Q: The target is a YlxR domain-containing protein: MAKKTRKVPLRKCIITNEMKPKQSLIRIVKTKEGDVFVDPTGKKNGRGAYVSVDHTIVEKAEKSRAIERHFQVDDIQQVYQDLLKVVKGESIE

The starting nanobody, numbered sequentially along its chain, is: QLQLVESGGGLVQAGGSMRLSCAASRWTYGYVIGWHRQAPGKQRELVAKILIRLPDYADSVKGRFTISRDNTKNTVYLQMNSLKVEDTAVYYCAAYNSDKKETYWGQGTQVTVSS

In silico complex, binder last:
């Protein structure tokens, strides 16, 4: 019996440049209005970027300001805090 | 700290469907959430798991079971279709966080499939 083979869409982690299944990555979105936030559904409108669920990778991103460069924005400390909470298993609320 | 509560188990005829729920006491988006089951006299086995939005399934349930996550309700679901007598087991919800290296378990819910 032939296995059902469906290629999972891959996306690059913007920190490591490694390709991983899109659904295994944390999506960050920049809206048309310029707001940047973590998008848990993966369905919010806007330009997406993807980051691995990994504490060290998130810290590296923060130190290098990788997300700011990617989206051409400033003042997104809350985004880094939210990413760290996700990785650490801490409640957003 | 993190508490998991399973619900939705019970008695169902073979060929039927059932939906299990695993409610978490707080947001678990970064956790790997899984369903395990233990039939009488057998070892506990992984049935399905989900990381972020990426599901993975044991071969024995592929095509019949679907795991999904609703982050607004802190709940993970296991939709079980085309149930077989051999699916009879206690089903446990488990949550794993690789940063904390801790696994949290629910108390389990009985699923009984009668012929």
């Amino acid at each position: 019996m032939a296995k059902k083979t469906r290629k999972v869409p891959l996306r690059k982690c913007i920190i490591t440049n490694e390709m991983k299944p899109k659904q295994s990555l944390i999506r960050i979105v920049k809206t048309k209005e310029g707001d940047v936030f973590v998008d848990p559904t993966g369905k919010k409108n806007g330009r997406g970027a993807y980051v691995s669920v990994d504490h060290t990778i998130v810290e590296k991103a923060e130190k290098s300001r990788a997300i700011e460069r990617h989206f051409q924005v400033d003042d997104i400390q809350q985004v880094y805090q939210d990413l760290l909470k996700v990785v650490k298993g801490e409640s957003i609320e | 700290q993190l508490q998991l509560v399973e619900s939705g188990g019970g008695l169902v005829q073979a060929g039927g469907s059932m939906r299990l729920s695993c409610a978490a006491s707080r947001w678990t988006y970064g956790y790997v959430i899984g369903w395990h089951r233990q039939a009488p006299g057998k070892q506990r086995e992984l049935v399905a798991k989900i990381l972020i939005r990426l599901p993975d399934y044991a071969d024995s349930v592929k095509g019949r079971f679907t795991i999904s996550r609703d982050n607004t309700k802190n709940t993970v679901y296991l939709q079980m279709n085309s149930l077989k007598v051999e699916d009879t087991a206690v089903y446990y919800c488990a949550a794993y966080n690789s940063d904390k290296k801790e696994t949290y378990w629910g108390q389990g819910t009985q699923v009984t499939v009668s012929s």

A: All structures and changes in binding described here come from computation, not measurement.

Q: What does W27N do? The binder's Trp27, in CDR1, rests against the target's Pro40, Val86, Ser91 and Ile92.

A: Computed binding falls sharply from the start, and no reliable pose emerges. A small, polar asparagine probably cannot replace a broad ring on this largely nonpolar patch.

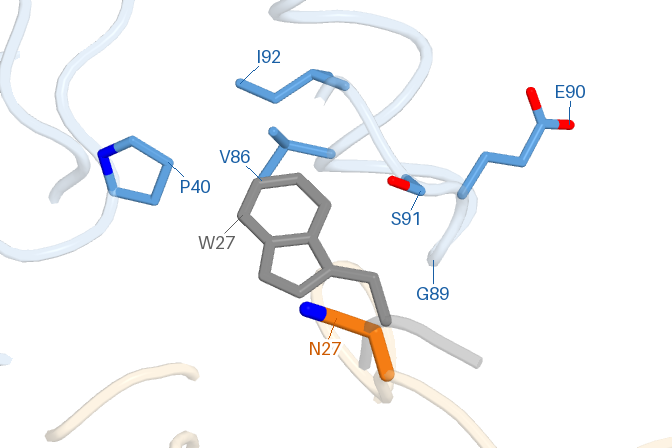
W27N beside target Pro40, Val86 and Ile92, with the old side chain gray, the new one orange and target residues blue. These views use one predicted model apiece and draw its polar contacts as dashes; only those that persist from model to model count as bonds in the text.

Q: How about I52S in CDR2, where Ile52 touches the target's Gln23, Ser24, Leu25 and Val53?

A: It is predicted to be very damaging, and the binder's placement becomes uncertain. Serine likely offers too little nonpolar surface to cover Leu25 and Val53.

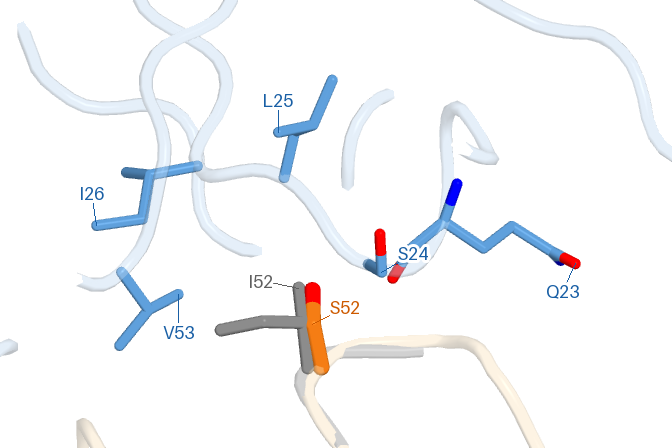
I52S laid onto the starting pose, near target Ser24, Leu25 and Val53.

Q: W27I puts isoleucine where the tryptophan meets target Pro40, Val86, Ser91 and Ile92. What happens?

A: Computed binding goes down, though less than with asparagine. The new contacts are uncertain, but the comparison suggests that both hydrophobicity and the ring's breadth matter.

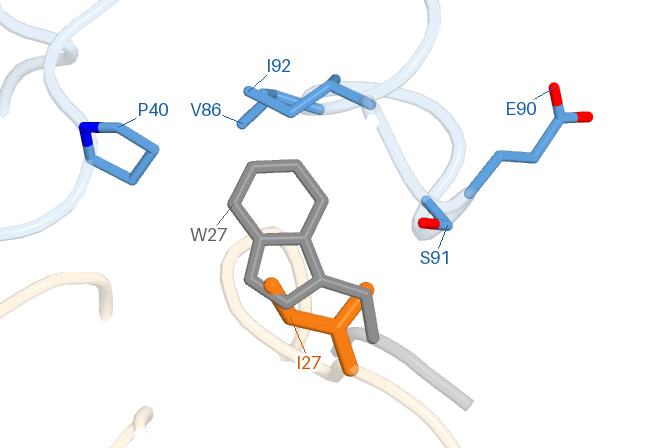
W27I with target Pro40, Val86, Ser91 and Ile92.

Q: And Y29F? Tyr29 in CDR1 lies against target Pro40 and Val86 and hydrogen-bonds to the Pro40 backbone.

A: This candidate is predicted to bind less well than the start and has no dependable pose. Losing the hydroxyl may matter in this sequence, but no contacts are available to confirm it.

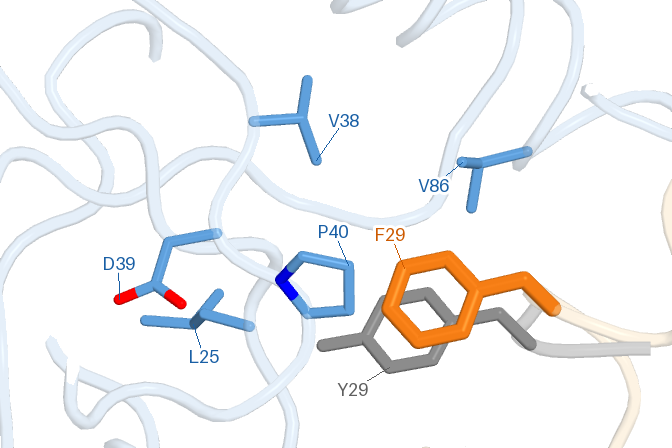
Y29F overlaid on the starting pose, near target Pro40 and Val86.

Q: What if I52A shortens the side chain touching target Gln23, Ser24, Leu25 and Val53?

A: Computed binding drops steeply, leaving the pose unresolved. Alanine is nonpolar yet fares much as serine does, which points to lost bulk as the cause.

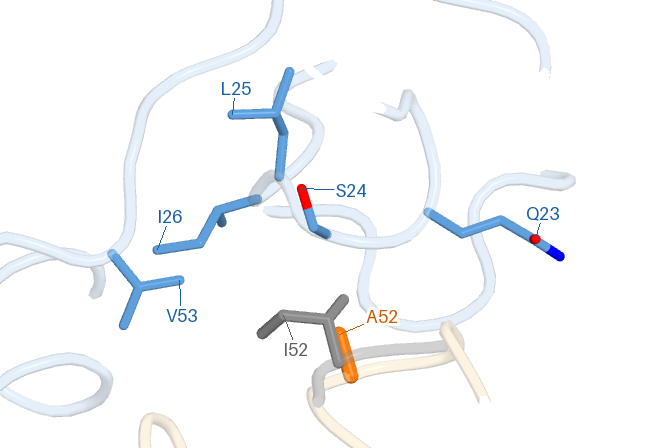
I52A placed on the starting pose, beside target Leu25 and Val53.

Q: I52K swaps that same isoleucine, next to target Leu25 and Val53, for lysine. How does it fare?

A: The mutation is predicted to be severely damaging, with no trustworthy placement. Lysine has length, but burying its charge against nonpolar residues is probably costly.

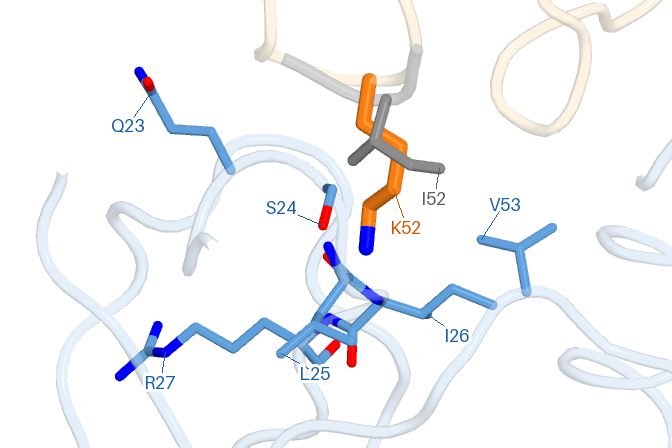
I52K laid onto the starting pose, near target Leu25, Arg27 and Val53.

Q: In CDR3, Asp99 hydrogen-bonds to target His55 and touches His55, Val87 and Lys88. What comes of D99Y?

A: Computed binding goes up greatly, making this candidate the current lead. Tyr99 lies against His55 and Lys88, without the hydrogen bond or the Val87 contact. An aromatic face may suit the histidine ring and the lysine's carbon chain better than a small carboxylate does.

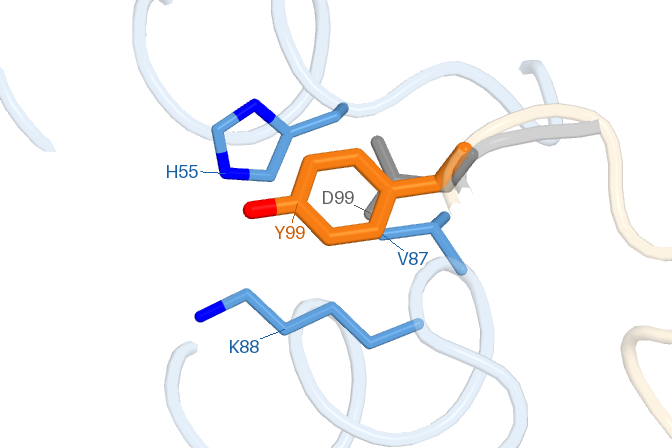
D99Y with target His55, Val87 and Lys88.

Q: With Tyr99 carried forward, what does I52W do where isoleucine meets target Gln23, Ser24, Leu25 and Val53?

A: It lowers computed binding. Trp52 touches target Ser24, Leu25, Ile26, Pro40, Val53 and Val86 and hydrogen-bonds to the Leu25 backbone. However, the binder's Trp27 loses target Pro40, and its Arg53 loses a bond to the target's Lys22 backbone. The big ring seems to gain contacts at its neighbours' expense.

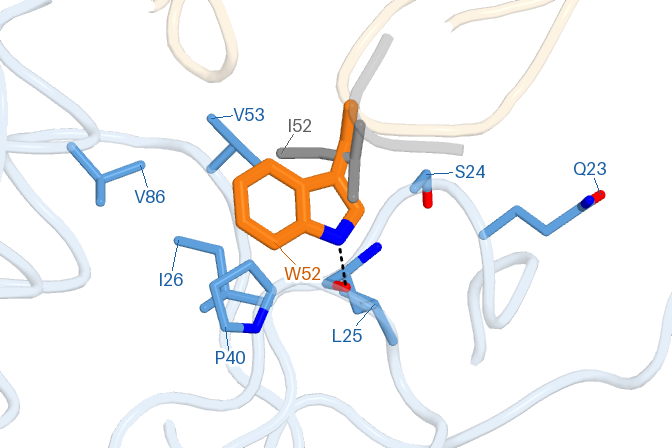
I52W among target Leu25, Ile26, Pro40, Val53 and Val86.

Q: What about R26S/W27L/N97D? In the current lead, Arg26 and Asn97 hydrogen-bond to the target backbone at Gly89 and Val87 respectively, while Trp27 covers target Pro40, Ser91 and Ile92.

A: Together they are predicted to be highly damaging, and the pose is unclear. Losing the tryptophan is a plausible cause, given the earlier replacements, but the effects cannot be separated.

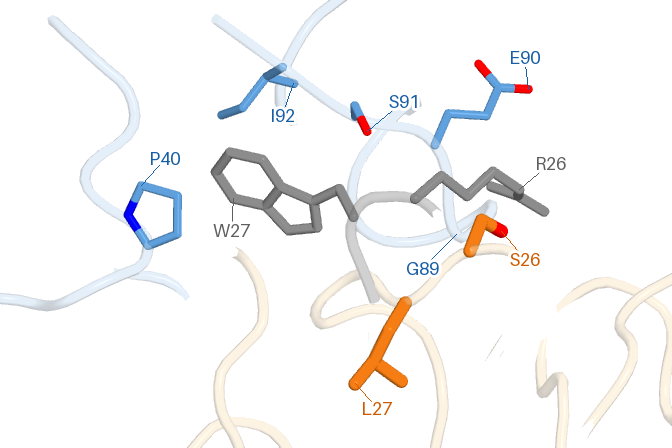
W27L and R26S near target Pro40, Gly89 and Ile92.

Q: Y99L replaces the ring lying against target His55 and Lys88. What is the result?

A: A large fall in computed binding. Leu99 touches the same residues, and the binder's Lys100 even gains a hydrogen bond to the Lys88 backbone, so the contacts do not explain it. Tyrosine's flat shape may be what counts.

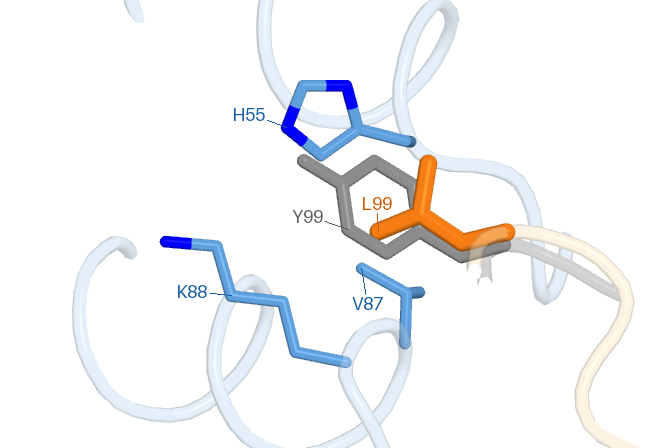
Y99L beside target His55, Val87 and Lys88.

Q: How does R26K/G30P/Y99T do? Arg26 bonds to the target's Gly89 backbone, Gly30 in CDR1 only grazes target Val53 and Val86, and Tyr99 meets target His55 and Lys88.

A: Computed binding goes far down, with no settled pose. Threonine removes the ring and proline could distort CDR1, though no single mutation can be blamed.

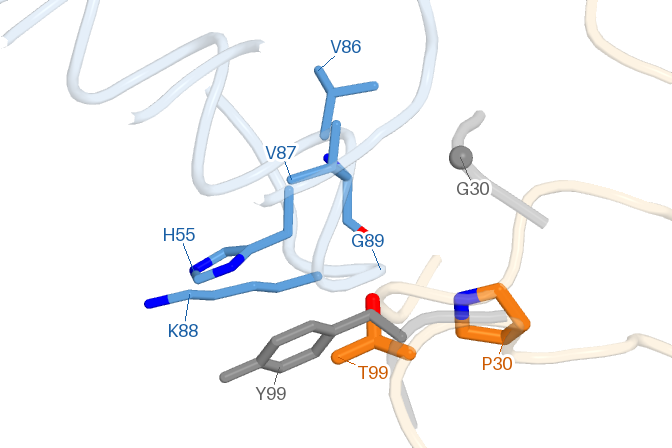
Y99T and G30P overlaid on the current lead's pose, near target His55, Val86 and Lys88.

Q: And G30I/R53H/N97Q? Gly30 skims target Val53 and Val86, and Asn97 bonds to the target's Val87 backbone. Arg53 in CDR2 bonds to the target backbone at Lys22, Gln23 and Pro40, and touches Gln23 and Gly42.

A: The set is predicted to be very damaging, and its contacts cannot be assigned reliably. Histidine lacks arginine's reach and isoleucine may crowd the glycine's place, so either could contribute.

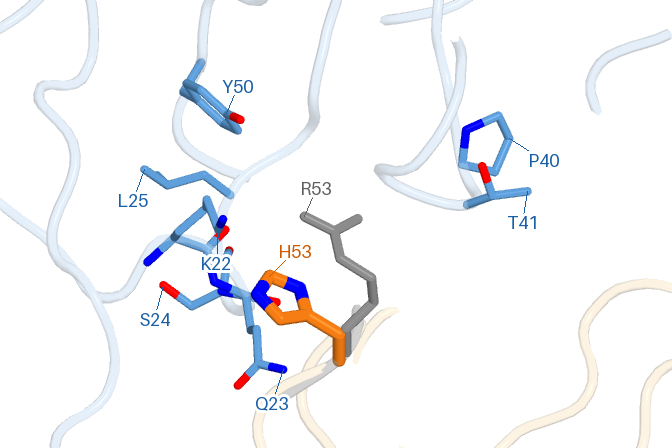
R53H placed on the current lead's pose, near target Lys22, Gln23 and Pro40.

Q: W27N/L54F/Y99D alters every CDR. Trp27 covers target Pro40, Ser91 and Ile92, and Tyr99 meets target His55 and Lys88. Leu54 sits against target Pro21, Gln23 and Ser24, bonding backbone to backbone with Gln23. What follows?

A: Computed binding drops heavily, without a credible pose. Asn27 and Asp99 each compare poorly with the aromatic residue they replace, so this says little about Phe54.

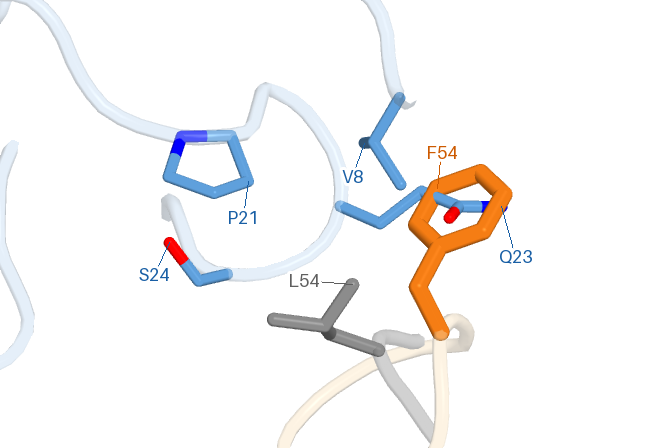
L54F laid onto the current lead's pose, beside target Pro21, Gln23 and Ser24.

Q: What of Y29F/I52G/Y99F? Tyr29 contacts target Pro40 and Val86, Ile52 the patch around target Leu25 and Val53, and Tyr99 the target's His55 and Lys88.

A: This combination is predicted to be strongly damaging, and the binder cannot be placed with confidence. Gly52 is a likely contributor, given how serine and alanine fare, but it is not isolated here.

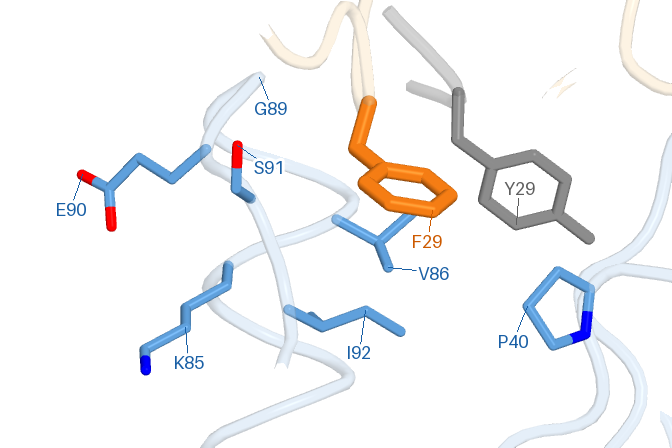
Y29F overlaid on the current lead's pose, near target Pro40, Val86 and Ile92.

Q: What does Y29F alone do in the current lead, where Tyr29 touches target Pro40 and Val86 and bonds to the Pro40 backbone?

A: It is predicted to be tolerated, with binding about level, and the lead keeps Tyr29. Phe29 loses the hydrogen bond but retains both packing contacts, so the ring appears sufficient here. The same mutation lowers computed binding alongside Asp99, suggesting that Tyr99 makes the interface more forgiving.

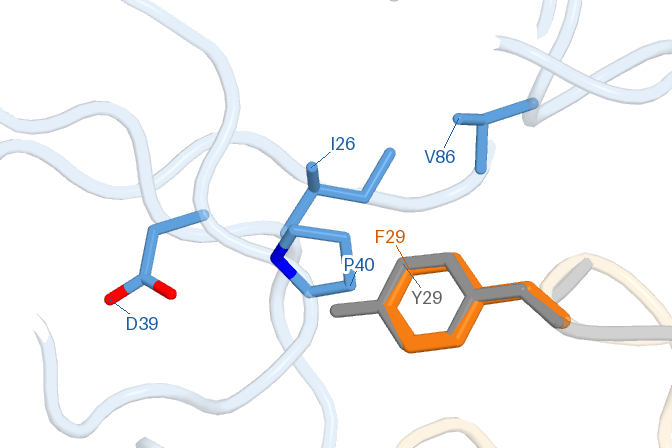
Y29F with target Ile26, Pro40 and Val86.

Q: Asn97 in CDR3 hydrogen-bonds to the target's Val87 backbone. How does N97I compare?

A: It is predicted to be advantageous, and this candidate becomes the current lead. Ile97 rests against Val87 instead of bonding to it, while the binder's Arg53 loses its bond to the target's Lys22 backbone. Nonpolar packing may be worth more here than a hydrogen bond for which water competes.

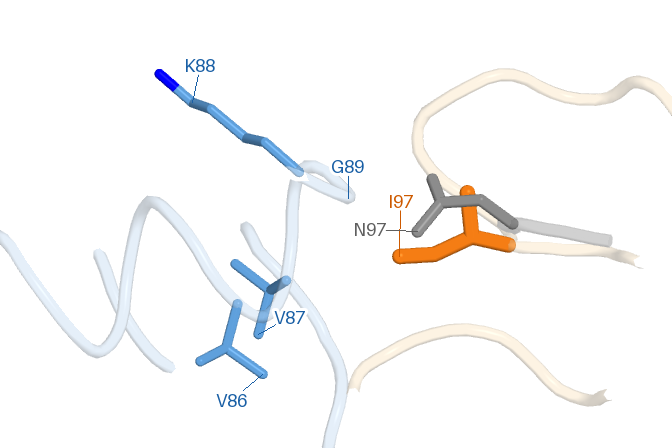
N97I beside target Val87, Lys88 and Gly89.

Q: From the lead with Ile97 and Tyr99, what does R26Q/I52L/I97L do? Arg26 now has no consistent partner, Ile52 touches target Gln23, Ser24, Leu25 and Val53, and Ile97 touches target Val87.

A: Computed binding goes up, and all three mutations are kept. Gln26 bonds to the target's Gly89 backbone, Leu52 meets target Ser24, Leu25, Ile26 and Val53, and Leu97 lies against target Lys88 and Gly89.

Elsewhere, the binder's Arg53 gains bonds to the target backbone at Lys22 and Leu25 and a contact with Gly42, but loses its bond to Pro40. Tyr29 loses contact with target Val86. The loops may settle into a better joint fit, with no one mutation taking the credit.

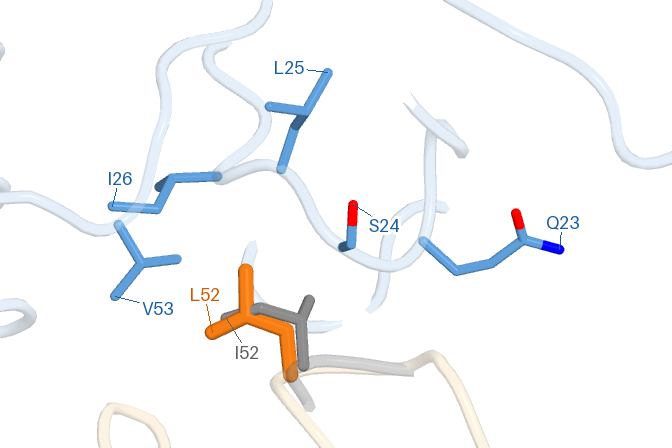
I52L among target Ser24, Leu25, Ile26 and Val53.

Q: Which candidate ranks highest overall?

A: The one carrying R26Q/I52L/N97L/D99Y relative to the start. Its computed binding is far higher than the start's, and its interface is confidently modelled. Its sequence is: QLQLVESGGGLVQAGGSMRLSCAASQWTYGYVIGWHRQAPGKQRELVAKILLRLPDYADSVKGRFTISRDNTKNTVYLQMNSLKVEDTAVYYCAAYLSYKKETYWGQGTQVTVSS

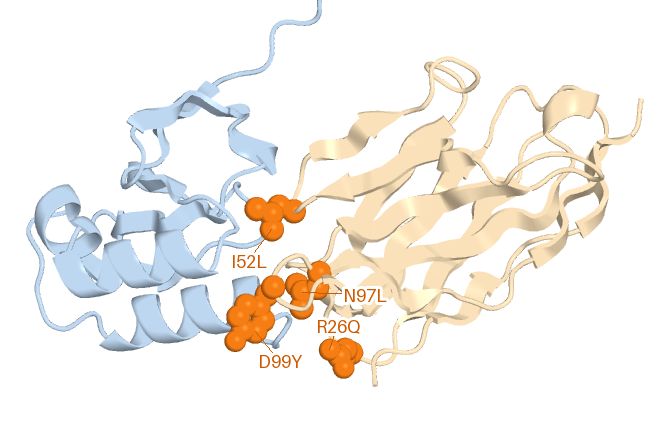
The whole final complex, with the target pale blue, the binder pale orange and side chains that differ from the start as orange spheres.

Q: What does this target want from a binder?

A: The predictions favor tryptophan at binder position 27, over the target's Pro40, Val86 and Ile92, and tyrosine at 99, against its His55 and Lys88. They also favor isoleucine or leucine at 52, beside target Leu25 and Val53, and at 97, along the target stretch from Val87 to Gly89.

Around these, the binder's Gln26, Tyr29, Arg53 and Leu54 hydrogen-bond to the target backbone. Of those positions, only 29 is varied alone, and its need for a hydroxyl depends on the rest of the sequence.

The predictions argue against smaller side chains at 27, aspartate or leucine at 99, and tiny, polar, charged or oversized residues at 52.